Mutations in a nanobody designed against a Spirosoma DUF3568 domain-containing protein

The binder, a nanobody, covers a surface formed by two helical stretches and neighbouring loops of a DUF3568 domain-containing protein from Spirosoma. All structures here are model-generated, and all binding effects are predicted from them rather than measured.

Target sequence: MNNIFCGLFIVGILSACSGNGDLSISVSDSDDEYEFVAKYDKAKTQRVQDFINARMAPATSVKGDHVDITTKLDDNTEFKLEEDEGRLRILLDKDANTDASYHRIKSMCEGVKRIIQEK

Starting nanobody sequence: EVQLVESGGGLVQPGGSLRLSCAASGRTSSISLMGWFRQAPGQEREFVALISWKNGFKDYSDSAKGRFTISRDNAKNTVYLQMNSLKPEDTGVYFCAAIISSSVSQTYWGQGTQVTVSS

This is the structural model for those sequences.
């Protein structure tokens, strides 16, 4: 489920139109799943890591070069987290989570989007 | 290590306002984010607001958007949470958090300050 069709953009994104593909964001929000996939400047990796760790608190922090895990938070929010330098994928199964859990993860991903879009 | 001292909690009626303060001391140079979390009795600690220490980026939970404002005073190593239009659902212990940017992920917590919204 890592290959989301790139033509699905839910929110108008003010991309820097550089020829290097520094930033891409794909969001899929169906009845069954919420998926957030982003590639961004590797220099923002630490800020994104710090932010998602803060939003997952007090649950287990994420650190390292490669992360590919199923994460379960203190409120039983459960999602797949894939993280690498300049790359993040979040996948949440809506049937396995409450509406509150879905909104928590969606809100976190919207915060990541704002961070990676900063100049 | 970082020490966090919260203040400003109290008892207010619905519709009232409070301003929380959190002063950071100790080894504060590595702080990446500061913020506020809250915990009602019998519930998990939940995110309220975050602010980036370096550039002032702000993020809020859905329940806080439009009612709460996070701000910082870097000269005093202090973060504030202005809480307006308070509701009984906002009742809980509010914890200050400082997220450290380092190779080892660390979050430091204050002891908490009680906010009670009751008629």
């Amino acid at each position: 489920m890592n290959n989301i069709f790139c033509g699905l953009f839910i929110v108008g994104i003010l991309s820097a139109c550089s020829g290097n593909g520094d930033l891409s964001i794909s969001v899929s929000d169906s009845d069954d799943e919420y998926e957030f996939v982003a590639k961004y400047d590797k220099a923002k990796t630490q800020r994104v890591q710090d932010f998602i760790n803060a939003r997952m608190a007090p649950a287990t922090s994420v650190k390292g070069d490669h992360v590919d895990i199923t994460t379960k938070l203190d409120d039983n929010t459960e999602f797949k987290l894939e993280e690498d330098e300049g790359r993040l994928r979040i996948l949440l199964d809506k049937d396995a989570n409450t509406d509150a859990s879905y909104h928590r993860i969606k809100s976190m991903c919207e915060g990541v989007k704002r961070i990676i879009q900063e100049k | 290590e970082v020490q966090l001292v919260e203040s400003g909690g109290g008892l207010v009626q619905p519709g009232g306002s409070l301003r929380l303060s959190c002063a950071a001391s100790g080894r504060t140079s590595s702080i990446s984010l500061m913020g506020w979390f809250r915990q009602a009795p019998g519930q998990e600690r939940e995110f309220v607001a975050l602010i980036s220490w370096k550039n002032g980026f702000k993020d809020y939970s859905d329940s806080a958007k439009g009612r709460f404002t996070i701000s910082r005073d870097n000269a005093k190593n202090t973060v504030y949470l202005q809480m307006n239009s308070l509701k009984p659902e906002d009742t809980g212990v509010y914890f200050c958090a400082a997220i450290i940017s380092s190779s080892v992920s660390q979050t430091y917590w204050g002891q908490g300050t009680q906010v009670t919204v009751s008629s």

Numbering is sequential along each chain and follows no antibody scheme. Target residues are labelled as such; all others belong to the binder. At the start, S32 in CDR1 and S101 in CDR3 hydrogen-bond to target D50, while L33, L50 and F57 gather around target F51. In CDR2, D59 forms salt bridges with target R55 and R114, and framework W109 rests against target A57 and P58. Each mutant is built on and compared with the baseline, the best design so far.

(1) Versus the baseline, S32T+I100R is predicted to bind far worse. In the baseline, S32 hydrogen-bonds to target D50, which I100 in CDR3 only grazes. The mutant cannot be placed reliably on the target, so its contacts offer no explanation, and the branched threonine cannot be judged apart from the long, charged arginine.

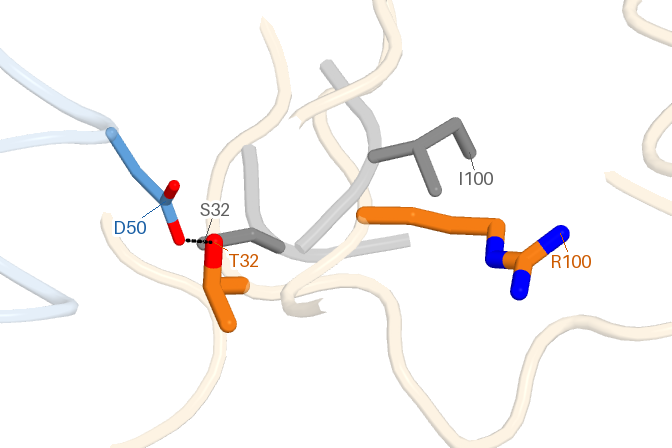
S32T+I100R beside target D50, with old side chains in gray, new ones in orange and target residues in blue. Dashes in these pictures mark polar contacts in a single prediction; a bond that most other predictions lack is treated as absent in the text.

(2) For the D59E mutant, predicted affinity falls sharply. D59 lies against target F51 and pairs with target R55 and R114, linking the two helical stretches, whereas the mutant has no dependable modelled position. Glutamate keeps the charge but adds a methylene, which suggests that the reach of the carboxylate matters and that charge alone is insufficient.

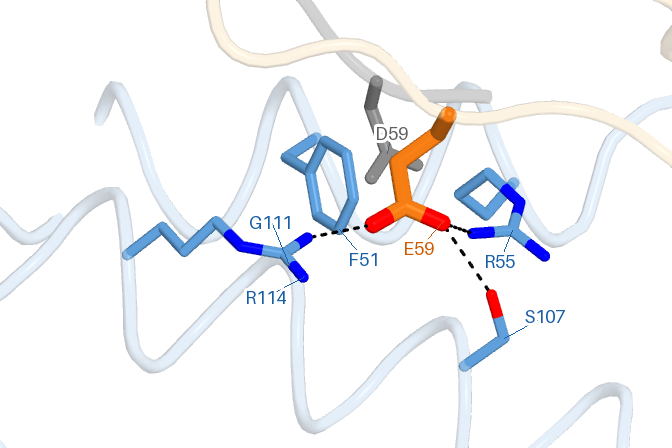
D59E with target F51, R55 and R114.

(3) T107I is expected to be an improvement. Threonine at this CDR3 position makes no lasting contact, while isoleucine rests against target A57. The nonpolar side chain plausibly extends the hydrophobic patch that framework F37 and W109 form around that alanine. T107I enters the baseline.

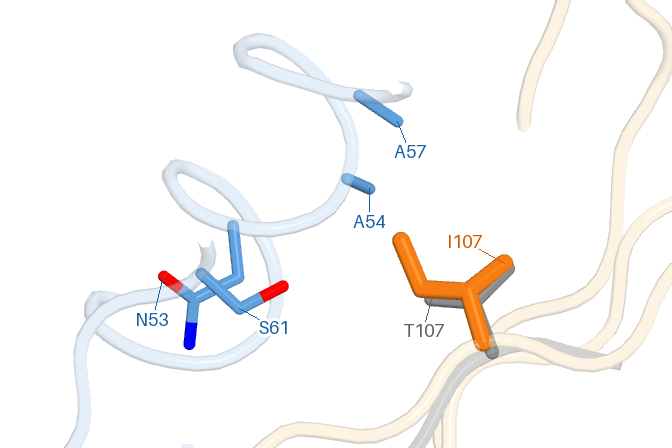
T107I with target N53, A54, A57 and S61.

(4) Modelling suggests that S102Q has little effect on recognition of the target. In the current baseline this CDR3 serine only brushes target Q46, and glutamine does the same despite its longer reach. The mutation is not retained.

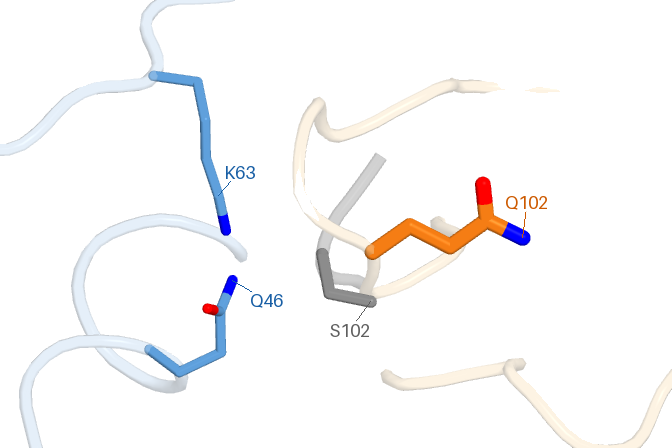
S102Q with target Q46 and K63.

(5) As far as predicted binding goes, N55G+S102L is roughly neutral. Glycine removes the hydrogen bond from N55 in CDR2 to target E118, leucine stays at the fringe of target Q46, and framework R45 gains contact with target P58. The lost bond is either of little value or offset by the other changes. The baseline stands.

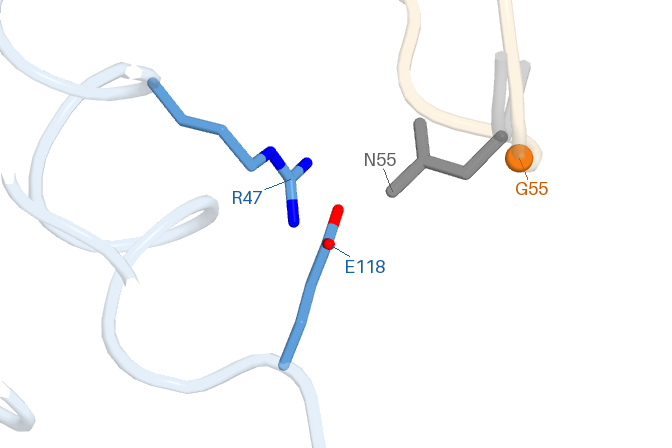
N55G with target R47 and E118.

(6) Binding is computed for L33F+S102G, and the pair helps. F33 in CDR1 keeps leucine's contacts with target D50 and F51, and G102 gains a backbone hydrogen bond to target Q46. Elsewhere, R45 meets target P58 and F57 meets target E118, while L50 loses target R55. An aromatic ring may fit better against the target's phenylalanine, and glycine may let the loop turn toward its new partner, but the two effects are not separated. Both mutations are carried forward.

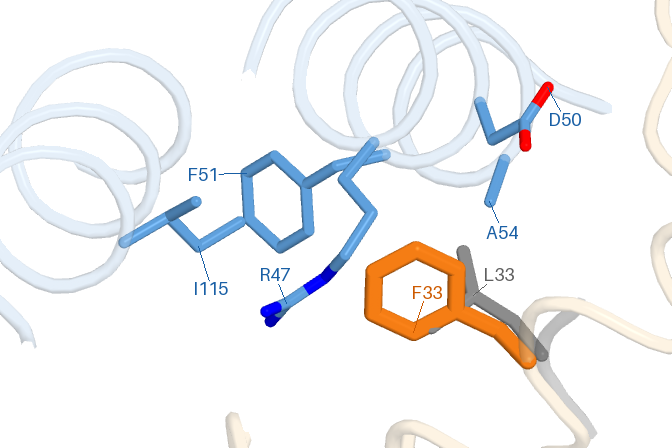
L33F with target R47, D50, F51, A54 and I115.

(7) Compared with the baseline, S32R+D59T binds far worse in the model. The mutations replace the serine bonded to target D50 and remove the charge that pairs with target R55 and R114. No trustworthy complex emerges. Given mutant 2, losing D59 is a plausible cause, although the bulky arginine may contribute.

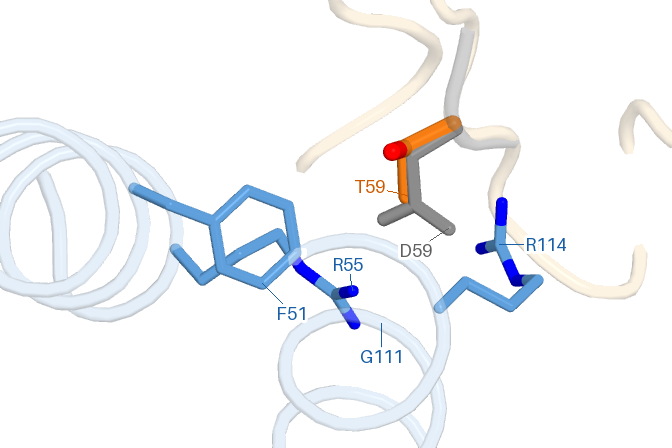
D59T laid onto the earlier design's pose, with target F51, R55, G111 and R114.

(8) For the N55T mutant, computed affinity stays about level. Threonine gives up the hydrogen bond to target E118 and only skims that residue and target R47, while R45 loses target P58. As in mutant 5, the bond appears dispensable. The baseline keeps N55.

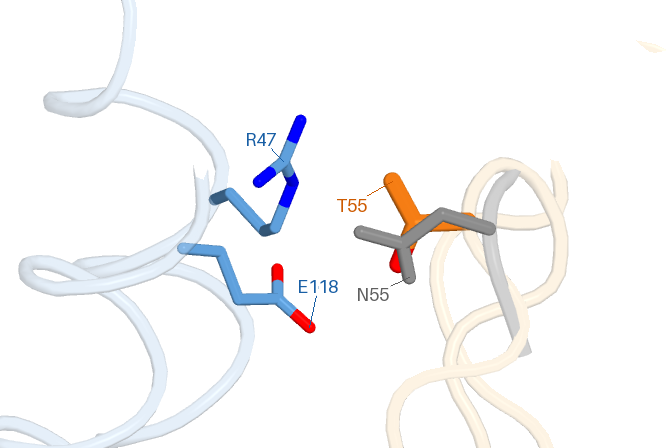
N55T with target R47 and E118.

(9) D59P+S105T is predicted to be a large setback. In the baseline, D59 holds the target's two arginines and S105 in CDR3 hydrogen-bonds to target D50 and N53. The mutant's placement is too uncertain to assign new contacts. Proline removes the charge and constrains the backbone, making it the likelier cause, though this pair does not isolate it.

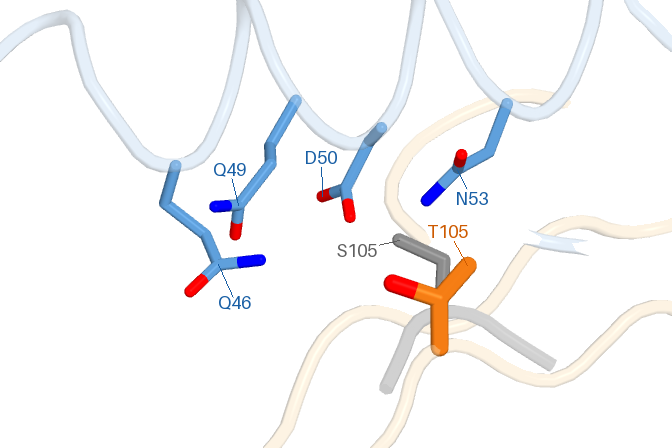
S105T laid onto the earlier design's pose, with target Q46, Q49, D50 and N53.

(10) The model suggests that V104W leaves recognition of the target essentially unchanged. Valine in CDR3 touches target K63. Tryptophan spreads across target Q49, I52, V62, K63, V67, L81 and E83 and hydrogen-bonds to the backbone of target G64, while the contacts of S105 and I107 with target N53 rearrange. The contacts do not explain why this much larger footprint brings no gain. It is not adopted.

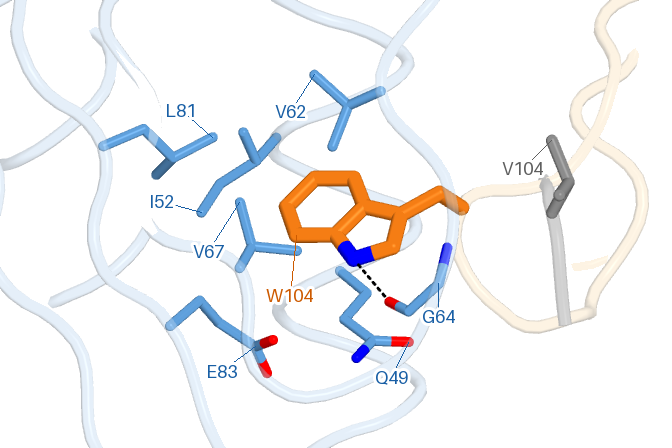
V104W with target Q49, I52, V62, G64, V67, L81 and E83.

(11) For modelled binding, I100V+V104P+S105T is beneficial. Position 100 remains marginal to target D50, and P104 exchanges contact with target K63 for a light touch on target S61 and V62. T105 keeps the hydrogen bond to target D50 and now nestles against it, still touches target N53 without bonding to it, and adds a backbone hydrogen bond with target S61. S52 gains a bond to target R47, while R45 loses target P58 and F57 loses target E118. Proline may stiffen CDR3 as threonine fills space beside the helix, but no single mutation can be credited. All three join the baseline.

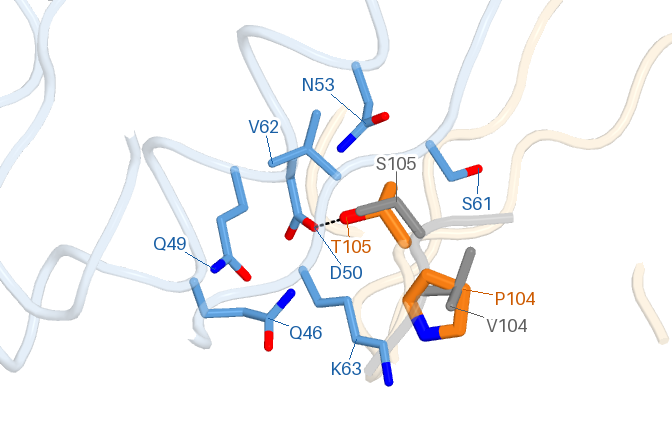
V104P+S105T with target D50, N53, S61, V62 and K63.

(12) Binding is modelled for S52I+K54D, and the pair hurts it severely. In CDR2, isoleucine replaces the hydrogen bond to target R47 with simple contact, and aspartate turns a like-charge encounter with that arginine into a salt bridge. However, N55 loses its bond to target R47, F57 leaves target F51, and K58 loses its backbone bond with target R114, although L50 regains target R55. The loop seems to be displaced at a cost that the salt bridge cannot repay.

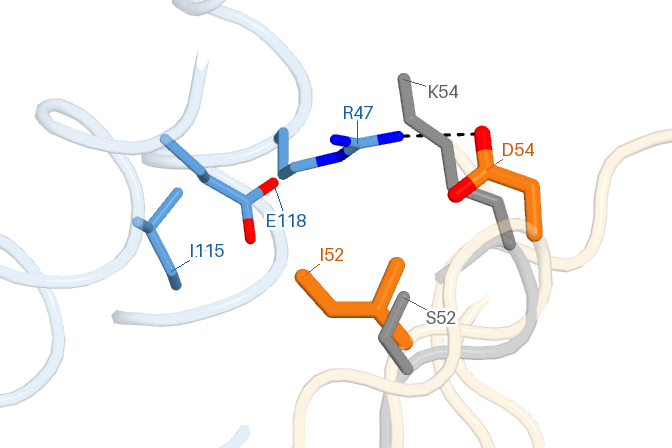
S52I+K54D with target R47, I115 and E118.

(13) Against the baseline, S32N+N55R+T105N is expected to bind worse. N32 preserves the contacts with target D50. R55, in the binder, trades hydrogen bonds to target R47 and E118 for a positive charge against target R47, and S52 also loses its bond there. N105 gives up target D50 and N53 and only grazes target S61. Repulsion and a loosened CDR3 may both contribute, outweighing a new contact between F57 and target G111.

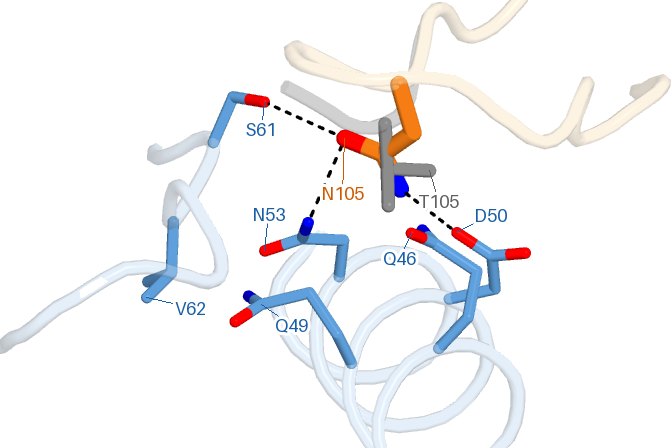
T105N with target Q46, D50, N53 and S61.

(14) For F33Y+N55G+K58T, predicted affinity holds roughly steady. Y33 stays against target D50 and F51 and hydrogen-bonds to the backbone of target R47. G55 loses the bonds to target R47 and E118, and S52 loses its bond to the same arginine. T58 keeps the backbone bond with target R114, which apparently does not require lysine. The changes may be individually small or may cancel, and none is kept.

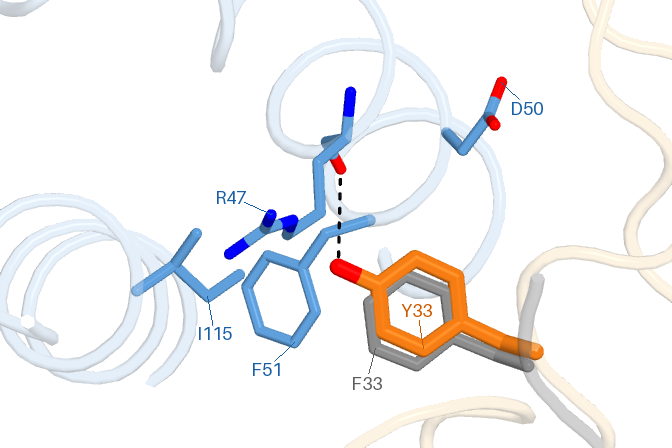
F33Y with target R47, D50, F51 and I115.

(15) F57N+T105W is a major setback in the model. F57 in CDR2 lies against target F51, R114 and I115, whereas asparagine offers only a hydrogen bond to target E118. W105 bonds to target N53 and touches target S61 but loses target D50. F33 and N55 also lose contacts with target R47, and K58 its bond with target R114. Both the removal of hydrophobic cover and the added bulk in CDR3 are plausible causes.

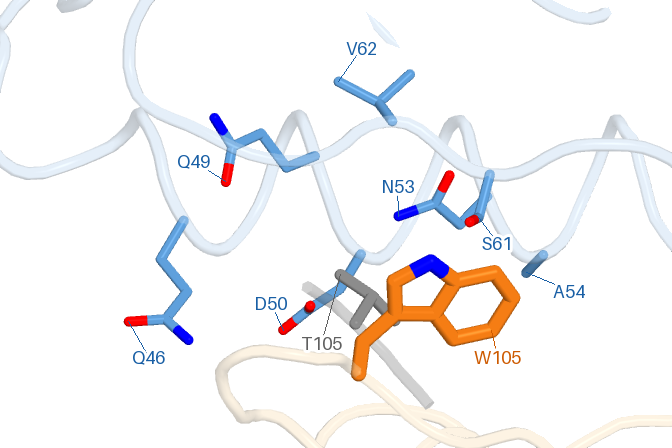
T105W with target D50, N53, A54 and S61.

(16) The model suggests that F33Y+K54W+V100H hinders recognition of the target. Y33 makes the same contacts as in mutant 14, but W54 loses target R47 and H100 loses valine's faint contact with target D50. Hydrogen bonds from S52 and N55 to target R47, and from G102 to target Q46, also disappear. Since tyrosine is tolerated in mutant 14, the other two bulky replacements are the likelier cause.

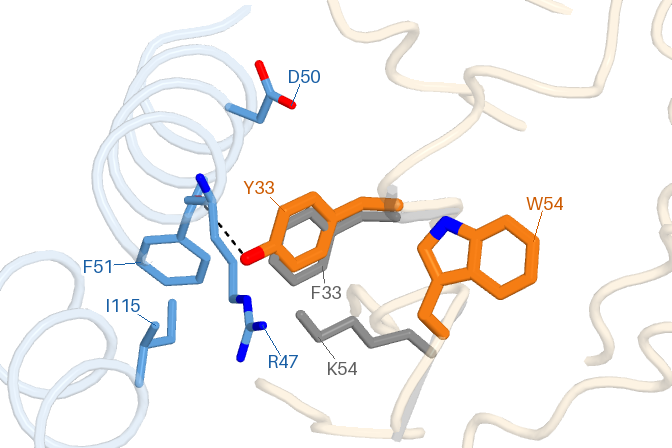
F33Y+K54W with target R47, D50, F51 and I115.

(17) As far as computed binding goes, K54N is about neutral. Lysine touches target R47 despite their like charges, and asparagine makes no persistent contact. Relief of repulsion may balance the lost contact, or both may be minor. K54 stays.

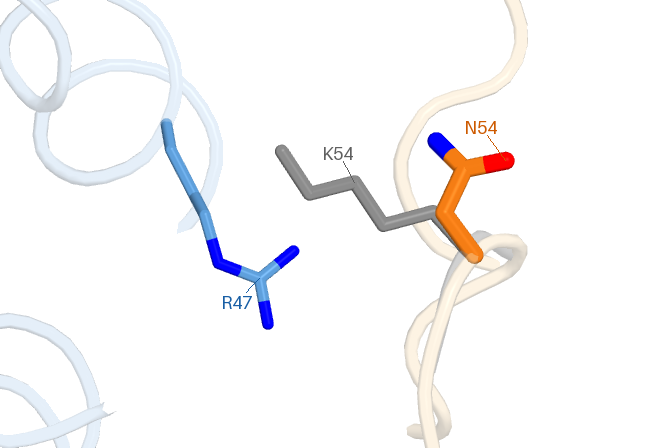
K54N with target R47.

(18) Binding is predicted for G102L, which neither helps nor hurts appreciably. Leucine keeps the backbone hydrogen bond with target Q46, so glycine is not required for it in this loop. Together with mutants 4 and 5, this suggests that the side chain at position 102 matters little. The baseline is unchanged.

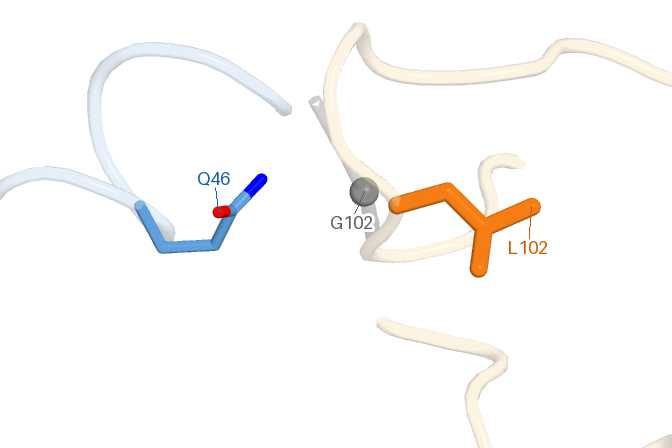
G102L with target Q46.

The best design overall is mutant 11, which carries L33F+I100V+S102G+V104P+S105T+T107I. It is predicted to bind far better than the starting nanobody, and its interface is modelled with confidence.

Final sequence: EVQLVESGGGLVQPGGSLRLSCAASGRTSSISFMGWFRQAPGQEREFVALISWKNGFKDYSDSAKGRFTISRDNAKNTVYLQMNSLKPEDTGVYFCAAIVSGSPTQIYWGQGTQVTVSS

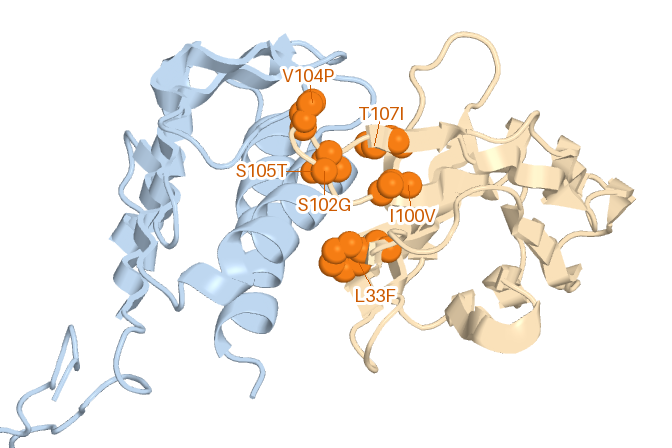
The whole final complex, with the target in pale blue, the binder in pale orange and side chains that differ from the start as orange spheres.

The predictions favor a binder that surrounds target F51 with nonpolar side chains and satisfies the charges on either side. That means an aromatic residue at position 33, with L50 and F57 alongside, and aspartate at 59 to pair with target R55 and R114. Small hydroxyl-bearing residues at 32, 101 and 105 suit target D50. Near target A57 and P58, framework F37 and W109 provide hydrophobic cover. Isoleucine at 107 is the only gain traced to a single mutation, although its contact with target A57 is not among those seen in the final model.

Positions 58 and 102 bond through the backbone and appear tolerant, and the side-chain contacts of K54 and N55 appear dispensable. The predictions disfavor replacing D59, even with glutamate. On the weaker evidence of combined mutations, they also disfavor a polar residue at 57, tryptophan or asparagine at 105, and added bulk or positive charge facing target R47. A new salt bridge or a larger footprint does not by itself ensure better predicted binding, particularly when existing contacts are lost.